Substitutions in a minibinder against NicR

A helical lysine, offering both a positive charge and a long hydrocarbon stem, stands out in the binding site on NicR, an HTH-type transcriptional repressor from Actinomycetes. The binder is a helical protein of 83 residues. All structures and effects on binding described here are computed, and none has been tested by experiment.

Target sequence: MVNVGLARLGMVNSDQHLGHGPPPPDTPGALRFQRTTSWLLAGAGKLVLQRWTGMLAGLELTSSQYKLLLTLDETGPLGQQRLAELVGIDPRNAVPIIETSVEQGLLIRQVDPADRRRRVLELAPTGRRFAKKLRSLSADIEEELLGPLDPADRVTLQRTLRALLDAADPHP

Starting binder: SREEVERALDSMARDLERLARRARRAIRRGESAEALADIYAELFALLLRVVELSETHPGKRLTEISQGIFAAMDALERAMRRQ

The two are predicted to dock like this:
């Protein structure tokens, strides 16, 4: 998936024309390939991933746990299957991740009194503190990376990125 | 499974070592920005594999691999800017 995604975006071009012509003689700075939108997107993506991975490592959380915490913070209690669906975790992987999160004291798992075969999940007090901290740290990363942009440019960027991602997903 | 994760980590560590060596050599030789960008793209693909595995597997080894990837990418970026 990753290698196919990069090839589809044209970021992994095997050999030809990218190294062919001489650099522009009168222009200091970036070469033509470095000015393409796809190259700029790769650079911006790397900056985001660098900050994101640092945040999660510092808190000793997986990205799945991040998603579970923030989803439950937003929605309130959910059944286990619904939670896995909302965060996009394969249901087979969701069970051990949720079990680990309950064991760590981040989530509370209870049997649904109306249906003993169902589990209801909610944030434990520690999980609520982590969700608040994650939301704050995520906002700080967002502001650090995007704050220098004019507000109108941030809105346009968000809209156009959403359009690109929607077009790449054949099953909305 | 644990065995699949360990094999993936071994593969990623080998790829990182190879790509980092390639990056250092290319920078030292003053290779073109385009040649440096090719290595950068492969490092980015490796980073996406790390991100995918980190969804379900926290660990020091995965963190170390990601740190190595970022260091190599930063060095390539600096070298490309000097050209």
């Amino acid at each position: 998936m990753v290698n196919v995604g990069l090839a589809r975006l044209g970021m992994v071009n095997s050999d030809q024309h990218l190294g062919h012509g001489p650099p522009p003689p009168d222009t200091p700075g970036a070469l033509r390939f470095q000015r393409t939108t796809s190259w700029l997107l790769a650079g911006a993506g790397k900056l985001v991933l660098q900050r994101w991975t640092g945040m999660l490592a510092g808190l000793e959380l997986t990205s799945s746990q991040y998603k579970l915490l923030l989803t439950l913070d937003e929605t309130g209690p959910l059944g286990q299957q619904r939670l896995a669906e909302l965060v996009g975790i394969d249901p087979r992987n969701a069970v051990p991740i949720i079990e680990t999160s309950v064991e760590q004291g981040l989530l509370i798992r209870q049997v649904d009194p109306a249906d003993r075969r169902r589990r209801v999940l909610e944030l434990a007090p520690t999980g609520r503190r982590f969700a608040k901290k994650l939301r704050s740290l995520s906002a700080d990363i967002e502001e650090e990376l995007l704050g220098p942009l004019d507000p109108a440019d941030r809105v346009t960027l968000q809209r156009t990125l959403r359009a690109l991602l929607d077009a790449a997903d054949p099953h909305p | 499974s644990r065995e699949e994760v360990e094999r993936a980590l071994d593969s990623m560590a080998r790829d990182l070592e190879r790509l980092a060596r390639r990056a250092r050599r290319a920078i030292r030789r003053g290779e073109s920005a385009e040649a440096l960008a090719d290595i950068y793209a492969e490092l980015f693909a490796l980073l996406l594999r790390v991100v995918e595995l980190s969804e379900t597997h926290p660990g020091k080894r995965l963190t170390e691999i990601s740190q190595g990837i970022f260091a190599a990418m930063d060095a390539l970026e600096r070298a490309m800017r000097r050209q």

That lysine is target Lys46. In the starting model, binder Asp74 and Glu77 pair with its charge while Phe44, Phe70 and Met73 lie against it. The binder's second helix runs from target Phe33 and Trp39, past Leu49, to Ser64. Each mutant is made from and compared with the reference, the best design so far.

The first mutant, D74L, ranks far lower than the start. Asp74, on the binder's third helix, forms a salt bridge with target Lys46, and with leucine there the binder cannot be placed reliably. Losing the charge pair is the likely cause.

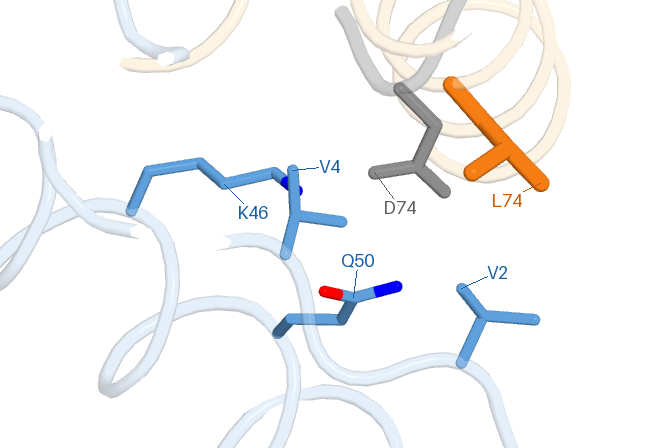
D74L near target Lys46 and Gln50, with the old side chain gray, the new one orange and target residues blue. Throughout, dashed lines are the polar contacts of just the one model drawn; only those that persist from model to model count as bonds in the text.

F44W leaves predicted affinity about the same. On the second helix, tryptophan keeps phenylalanine's contacts with target Leu6, Ala42 and Lys46 and extends to Gly45 and Leu49. Covering more surface brings no evident benefit, and the reference stays.

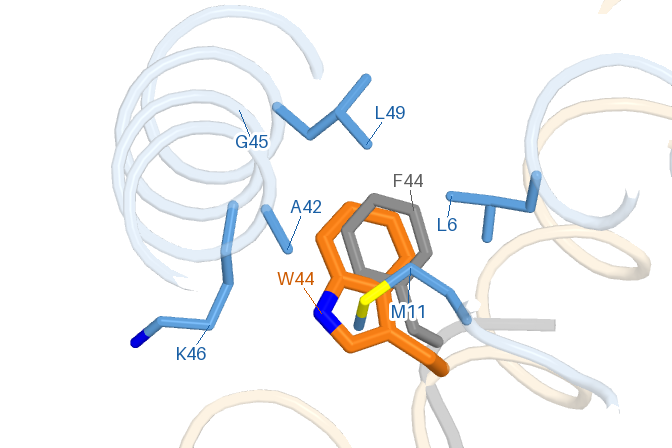
F44W among target Leu6, Ala42, Gly45, Lys46 and Leu49.

A45S also ranks level with the reference. Binder Ala45 only grazes target Val2, Asn3 and Leu6, and serine grazes Leu6 in a shifted pose. The position seems too peripheral for a hydroxyl to matter.

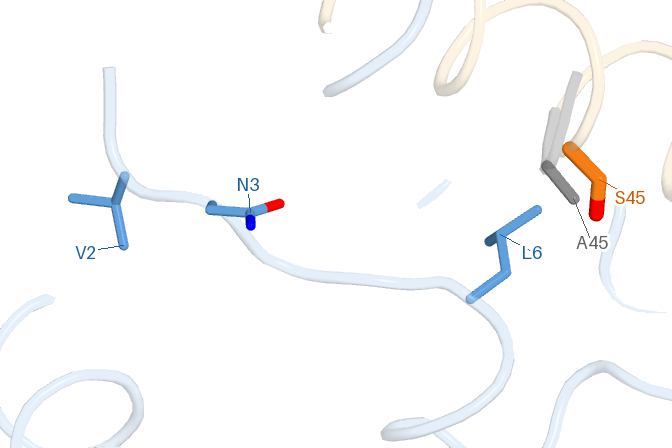
A45S beside target Val2, Asn3 and Leu6.

With A37M, predicted affinity decreases. Methionine meets target Phe33 and Trp39 just as alanine does, but along the same helix binder Glu34 leaves Phe33 and Glu55 loses its backbone pairing with target Ser64. The longer side chain may disturb how the helix sits.

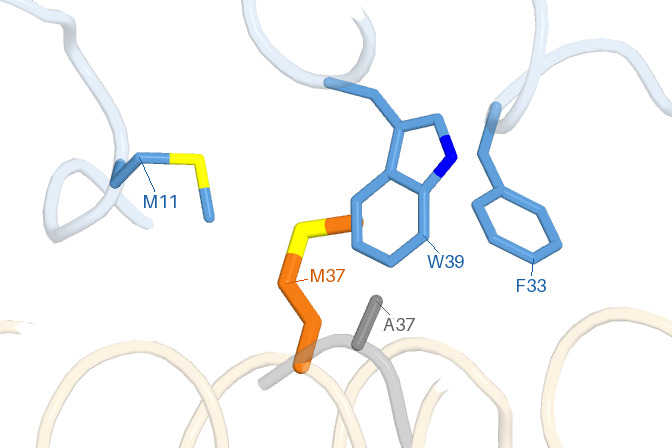
A37M with target Phe33 and Trp39.

F44Y/S54G is predicted to stabilize the complex and becomes the reference. Tyr44 still rests against target Ala42 and Lys46, and its hydroxyl adds hydrogen bonding to their backbone. Farther along the helix, Ser54 only brushes target Thr62 and Ser63, whereas Gly54 bonds to Ser63 backbone to backbone. Either substitution, or both, could account for the gain.

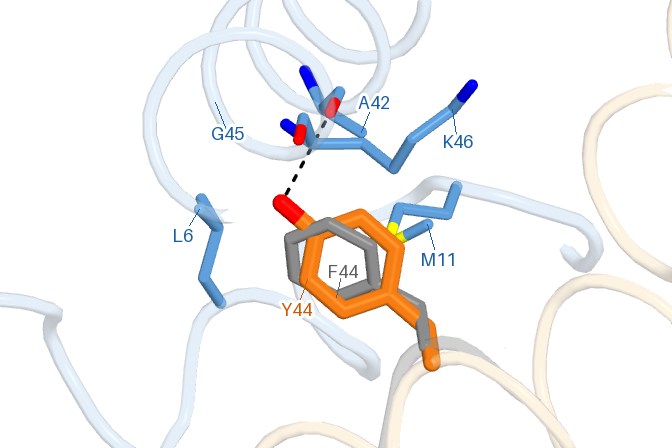
F44Y beside target Ala42, Gly45 and Lys46.

For Y44F/E55I/Q83S, predicted affinity is far lower, and no dependable pose emerges. Phe44 cannot make tyrosine's hydrogen bonds, although the starting design docks without them. Binder Glu55 engages target Thr62 and Ser64 through its backbone, which a branched isoleucine might displace, while terminal Gln83 hardly reaches target Gly29. The effects cannot be separated.

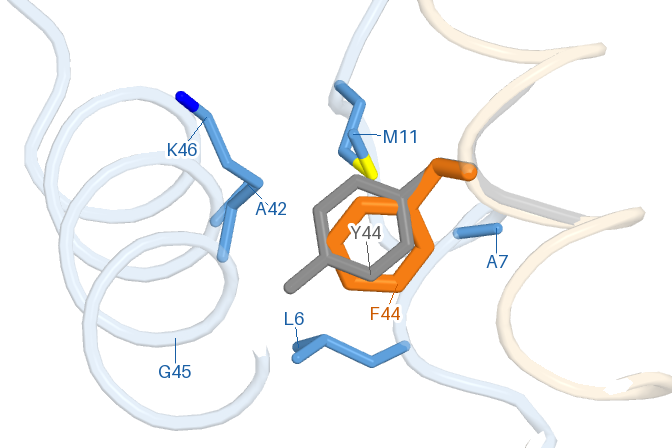
Y44F, laid onto the earlier design's pose, near target Ala42 and Lys46.

The modelled interface deteriorates with M80N. Met80, late in the third helix, lies against target Trp39; asparagine instead hydrogen bonds to Gln34. Binder Thr63 and Phe70 also lose touch with target Ala57 and Leu49, respectively. A polar bond appears to be poor compensation for hydrophobic cover on the tryptophan.

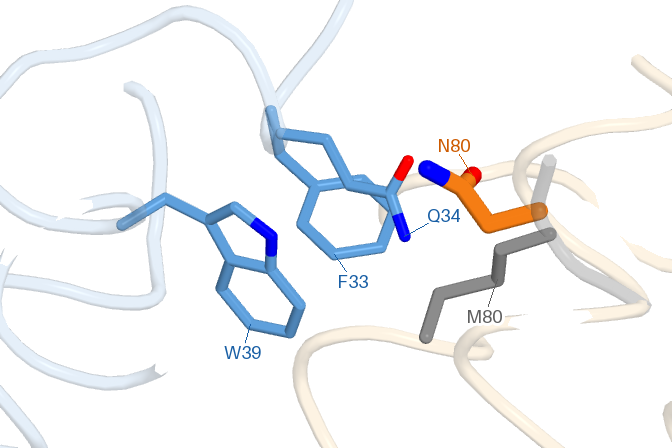
M80N with target Phe33, Gln34 and Trp39.

A41F/H57Y/M80I ranks higher and is carried forward. Where Ala41 touches target Val12, Phe41 reaches Leu6, Met11, Trp39 and Ala42, though binder Ala37 gives up Trp39. Ile80 keeps methionine's contact with Trp39 and adds target Phe33 and Gln34. In the binder's loop, Tyr57 skims target Thr62 as histidine does. Fuller packing around Trp39 is a plausible explanation, but no substitution is tested alone.

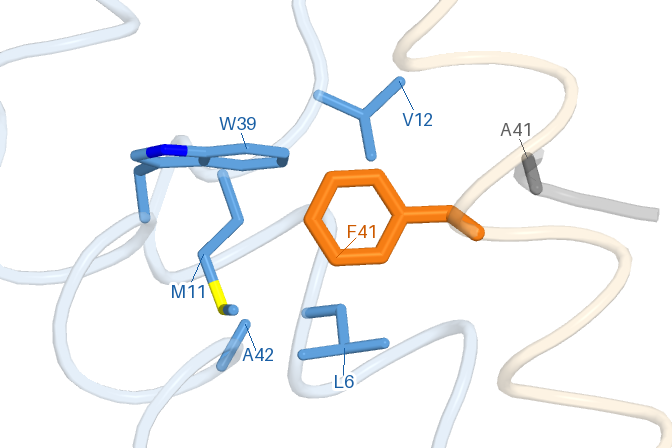
A41F among target Leu6, Met11, Val12, Trp39 and Ala42.

Predicted affinity increases with P58V, which joins the reference. Pro58, in the loop between the second and third helices, contacts only target Thr62, while valine lies along Glu60, Leu61 and Thr62. Removing the proline ring may let the loops fit together more closely. The gain comes despite lost contacts between binder Phe41 and target Met11, and binder Thr56 and target Ile97.

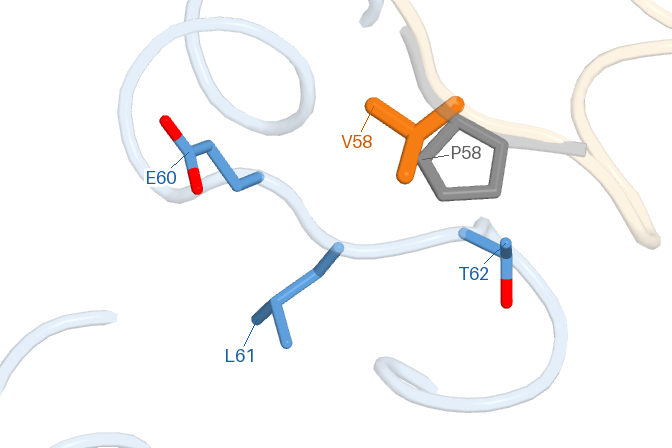
P58V beside target Glu60, Leu61 and Thr62.

G54Q/M73W is predicted to destabilize the complex severely. Gln54 keeps the backbone bond to target Ser63, touches Leu56 and hydrogen bonds to the Thr53 backbone. Trp73, like methionine, contacts target Lys46, but the binder moves, separating its Tyr44 from Lys46 and its Phe70 from Leu49. The bulky indole may crowd the lysine's surroundings.

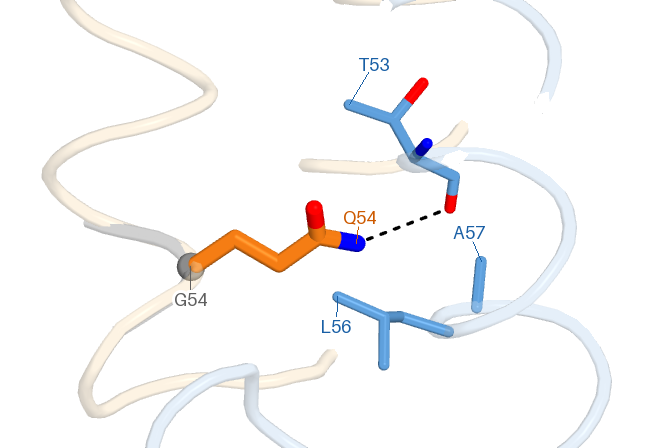
G54Q near target Thr53, Leu56 and Ala57.

I80V makes no appreciable difference to predicted affinity, so Ile80 stays. Both residues sit against target Gln34 and Trp39 and bond to Gln34 through their own backbone. A smaller branched hydrophobe seems sufficient.

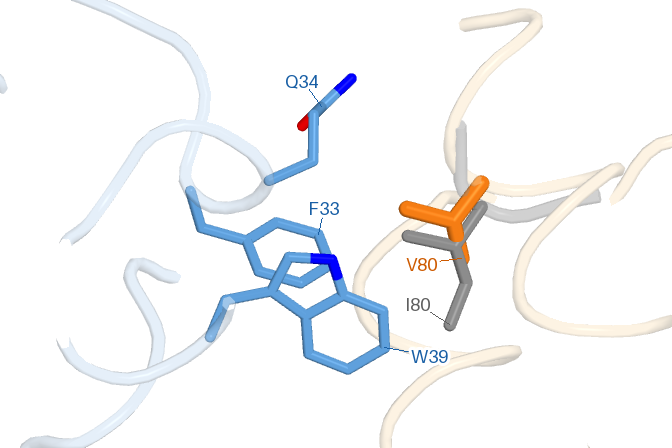
I80V with target Phe33, Gln34 and Trp39.

A33G ranks about even with the reference. Ala33, early in the second helix, rests on target Phe33, while glycine scarcely reaches Phe33 or Leu31. This methyl group apparently contributes little.

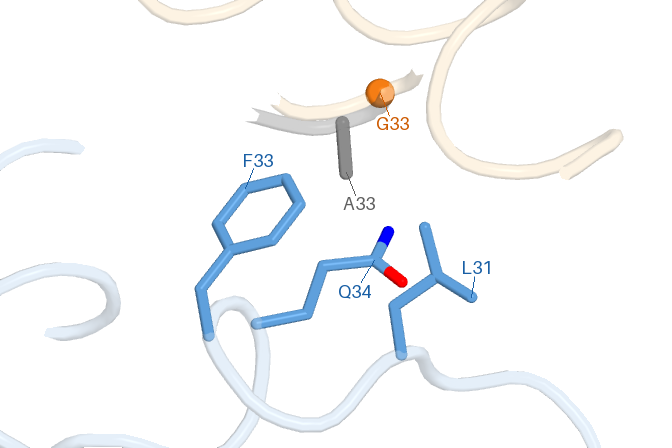
A33G near target Leu31 and Phe33.

Predicted affinity holds steady with G54N/V58T. The pose moves, but Asn54 retains the backbone pairing with target Ser63 and also bonds to it through its side chain. Thr58, shaped much like valine, keeps the contacts with target Glu60, Leu61 and Thr62.

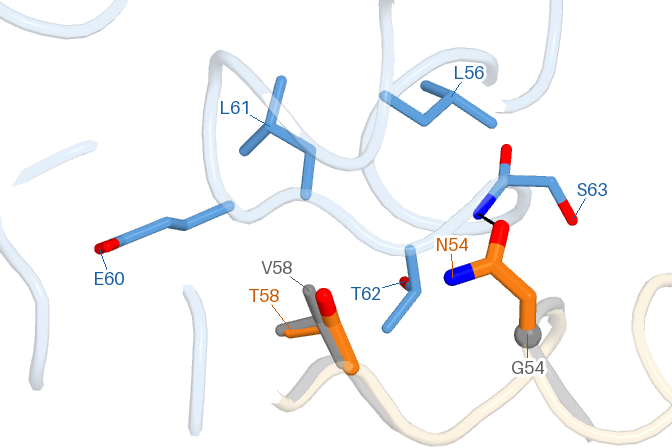
G54N and V58T with target Leu56, Glu60, Leu61, Thr62 and Ser63.

E42D/V58A likewise ranks alongside the reference. Neither acid at binder position 42 has a lasting target contact, and Ala58 keeps only target Leu61. Since alanine serves about as well as valine, the earlier gain at 58 may owe more to removing proline than to added packing.

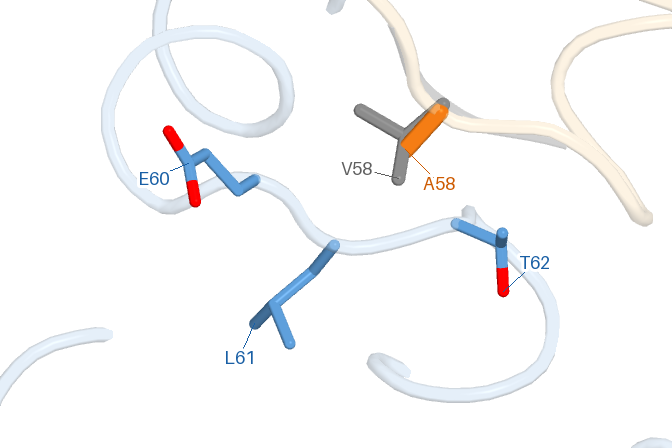
V58A, with the old binder laid onto the new pose, beside target Glu60, Leu61 and Thr62.

F41M/G54Q/I80M leaves predicted stability essentially unchanged. Met41 keeps target Trp39 and trades Ala42 for Leu9, while Met80 keeps Trp39 and loses Gln34. Binder Ala37 and Val51 pick up target Trp39 and Leu49, respectively, and Gln54 again reaches target Thr53 and Leu56. Glutamine's acceptance here points to Trp73 as the likelier problem in G54Q/M73W.

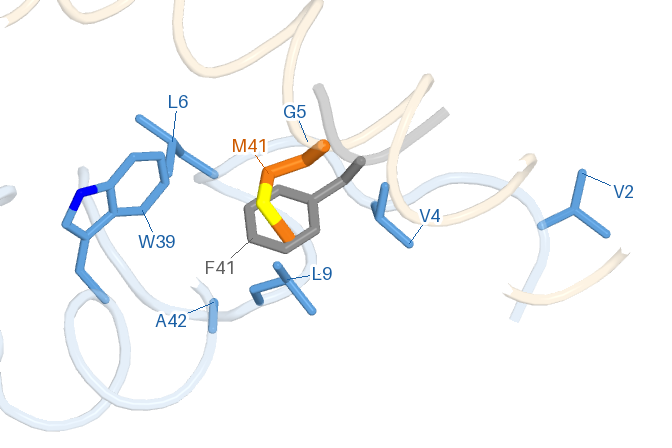
F41M among target Leu6, Leu9, Trp39 and Ala42.

With F41N/Y44W/G54R, predicted affinity is lower. Asn41 abandons target Trp39 and Ala42, and Trp44 spreads over the target helix without tyrosine's hydrogen bonds. In the altered pose, Arg54 bonds to target Thr53 and Ser63, and binder Glu55 gains a salt bridge with target Lys67. These polar additions seem not to offset the losses at 41 and 44.

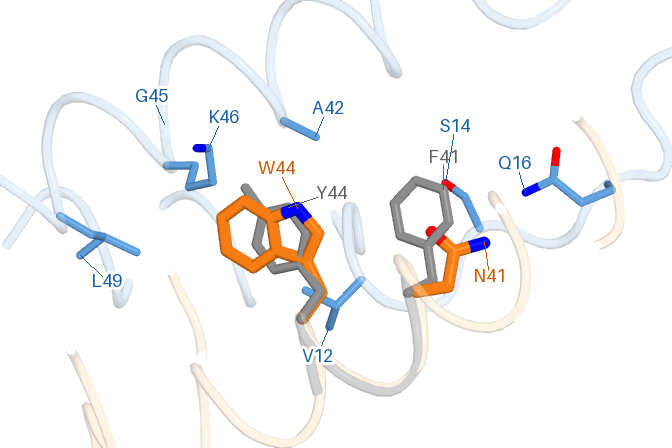
F41N and Y44W, with the old binder laid onto the new pose, near target Val12, Gln16, Ala42 and Lys46.

The modelled interface deteriorates sharply with A37W/A45Y/E77D. Trp37 extends from target Phe33 to Gln34 and Trp39, the binder shifts, and its Tyr40 and Phe41 lose Trp39 and Ala42, respectively. Position 45 has no stable contact before or after. Asp77, a methylene shorter than glutamate, loses the salt bridge to target Lys46. Both crowding at 37 and the shorter acid may contribute.

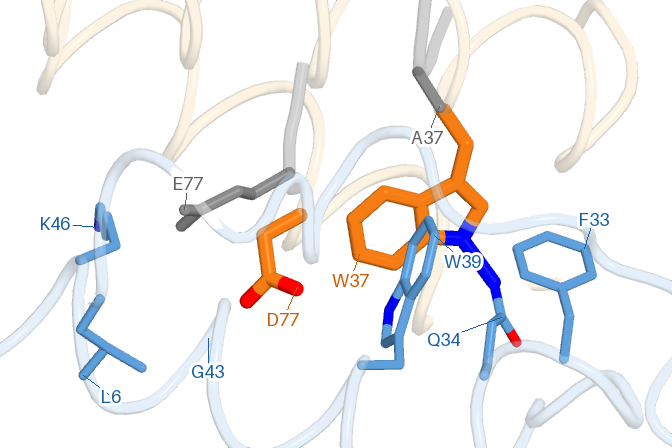
A37W and E77D with target Phe33, Gln34, Trp39 and Lys46.

A33L/D38P/E77D ranks lower. Leu33 touches target Phe33 as alanine does, but the pose changes and Asp77 again fails to reach target Lys46. Binder position 38 makes no consistent contact either way, although proline could distort its helix. The recurring loss of the salt bridge makes E77D a suspect without isolating it.

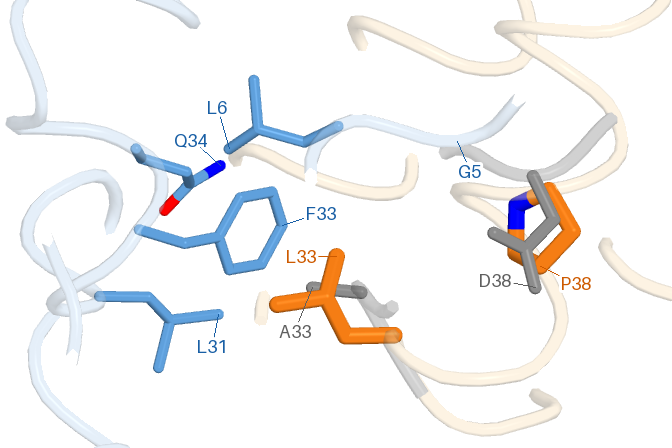
A33L and D38P near target Leu6, Leu31 and Phe33.

The best design overall carries A41F/F44Y/S54G/H57Y/P58V/M80I. It ranks far higher than the start, and its interface is predicted with confidence.

Final binder: SREEVERALDSMARDLERLARRARRAIRRGESAEALADIYFELYALLLRVVELGETYVGKRLTEISQGIFAAMDALERAIRRQ

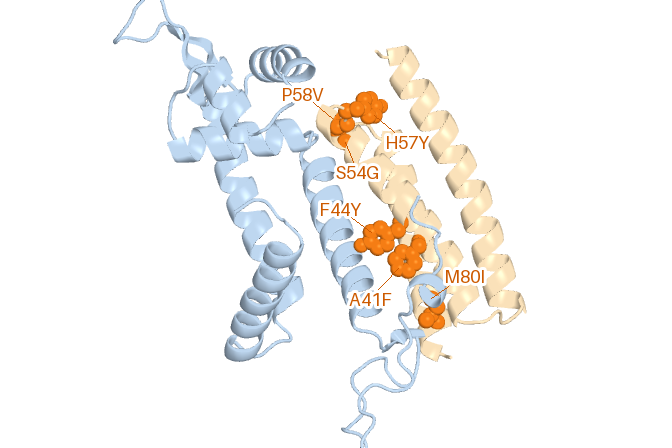
The final complex, with the target pale blue, the binder pale orange and side chains that differ from the start as orange spheres.

The predictions favor a binder that surrounds target Lys46, with Asp74 and Glu77 meeting its charge and Tyr44, Phe70 and Met73 against its stem. The evidence is most direct for Asp74. Around target Trp39, they favor hydrophobic binder residues: phenylalanine or methionine at 41 and isoleucine, valine or methionine at 80, alongside Tyr40 and a small Ala37. Near target Glu60 to Ser64, they favor backbone hydrogen bonds from binder positions 54 and 55, with several side chains tolerated at 54, and valine, threonine or alanine over proline at 58. They argue against leucine at 74, bulk at 37 and asparagine at 80. Less certainly, because these appear only in combinations, they disfavor tryptophan at 73, aspartate at 77, asparagine at 41, isoleucine at 55 and proline at 38.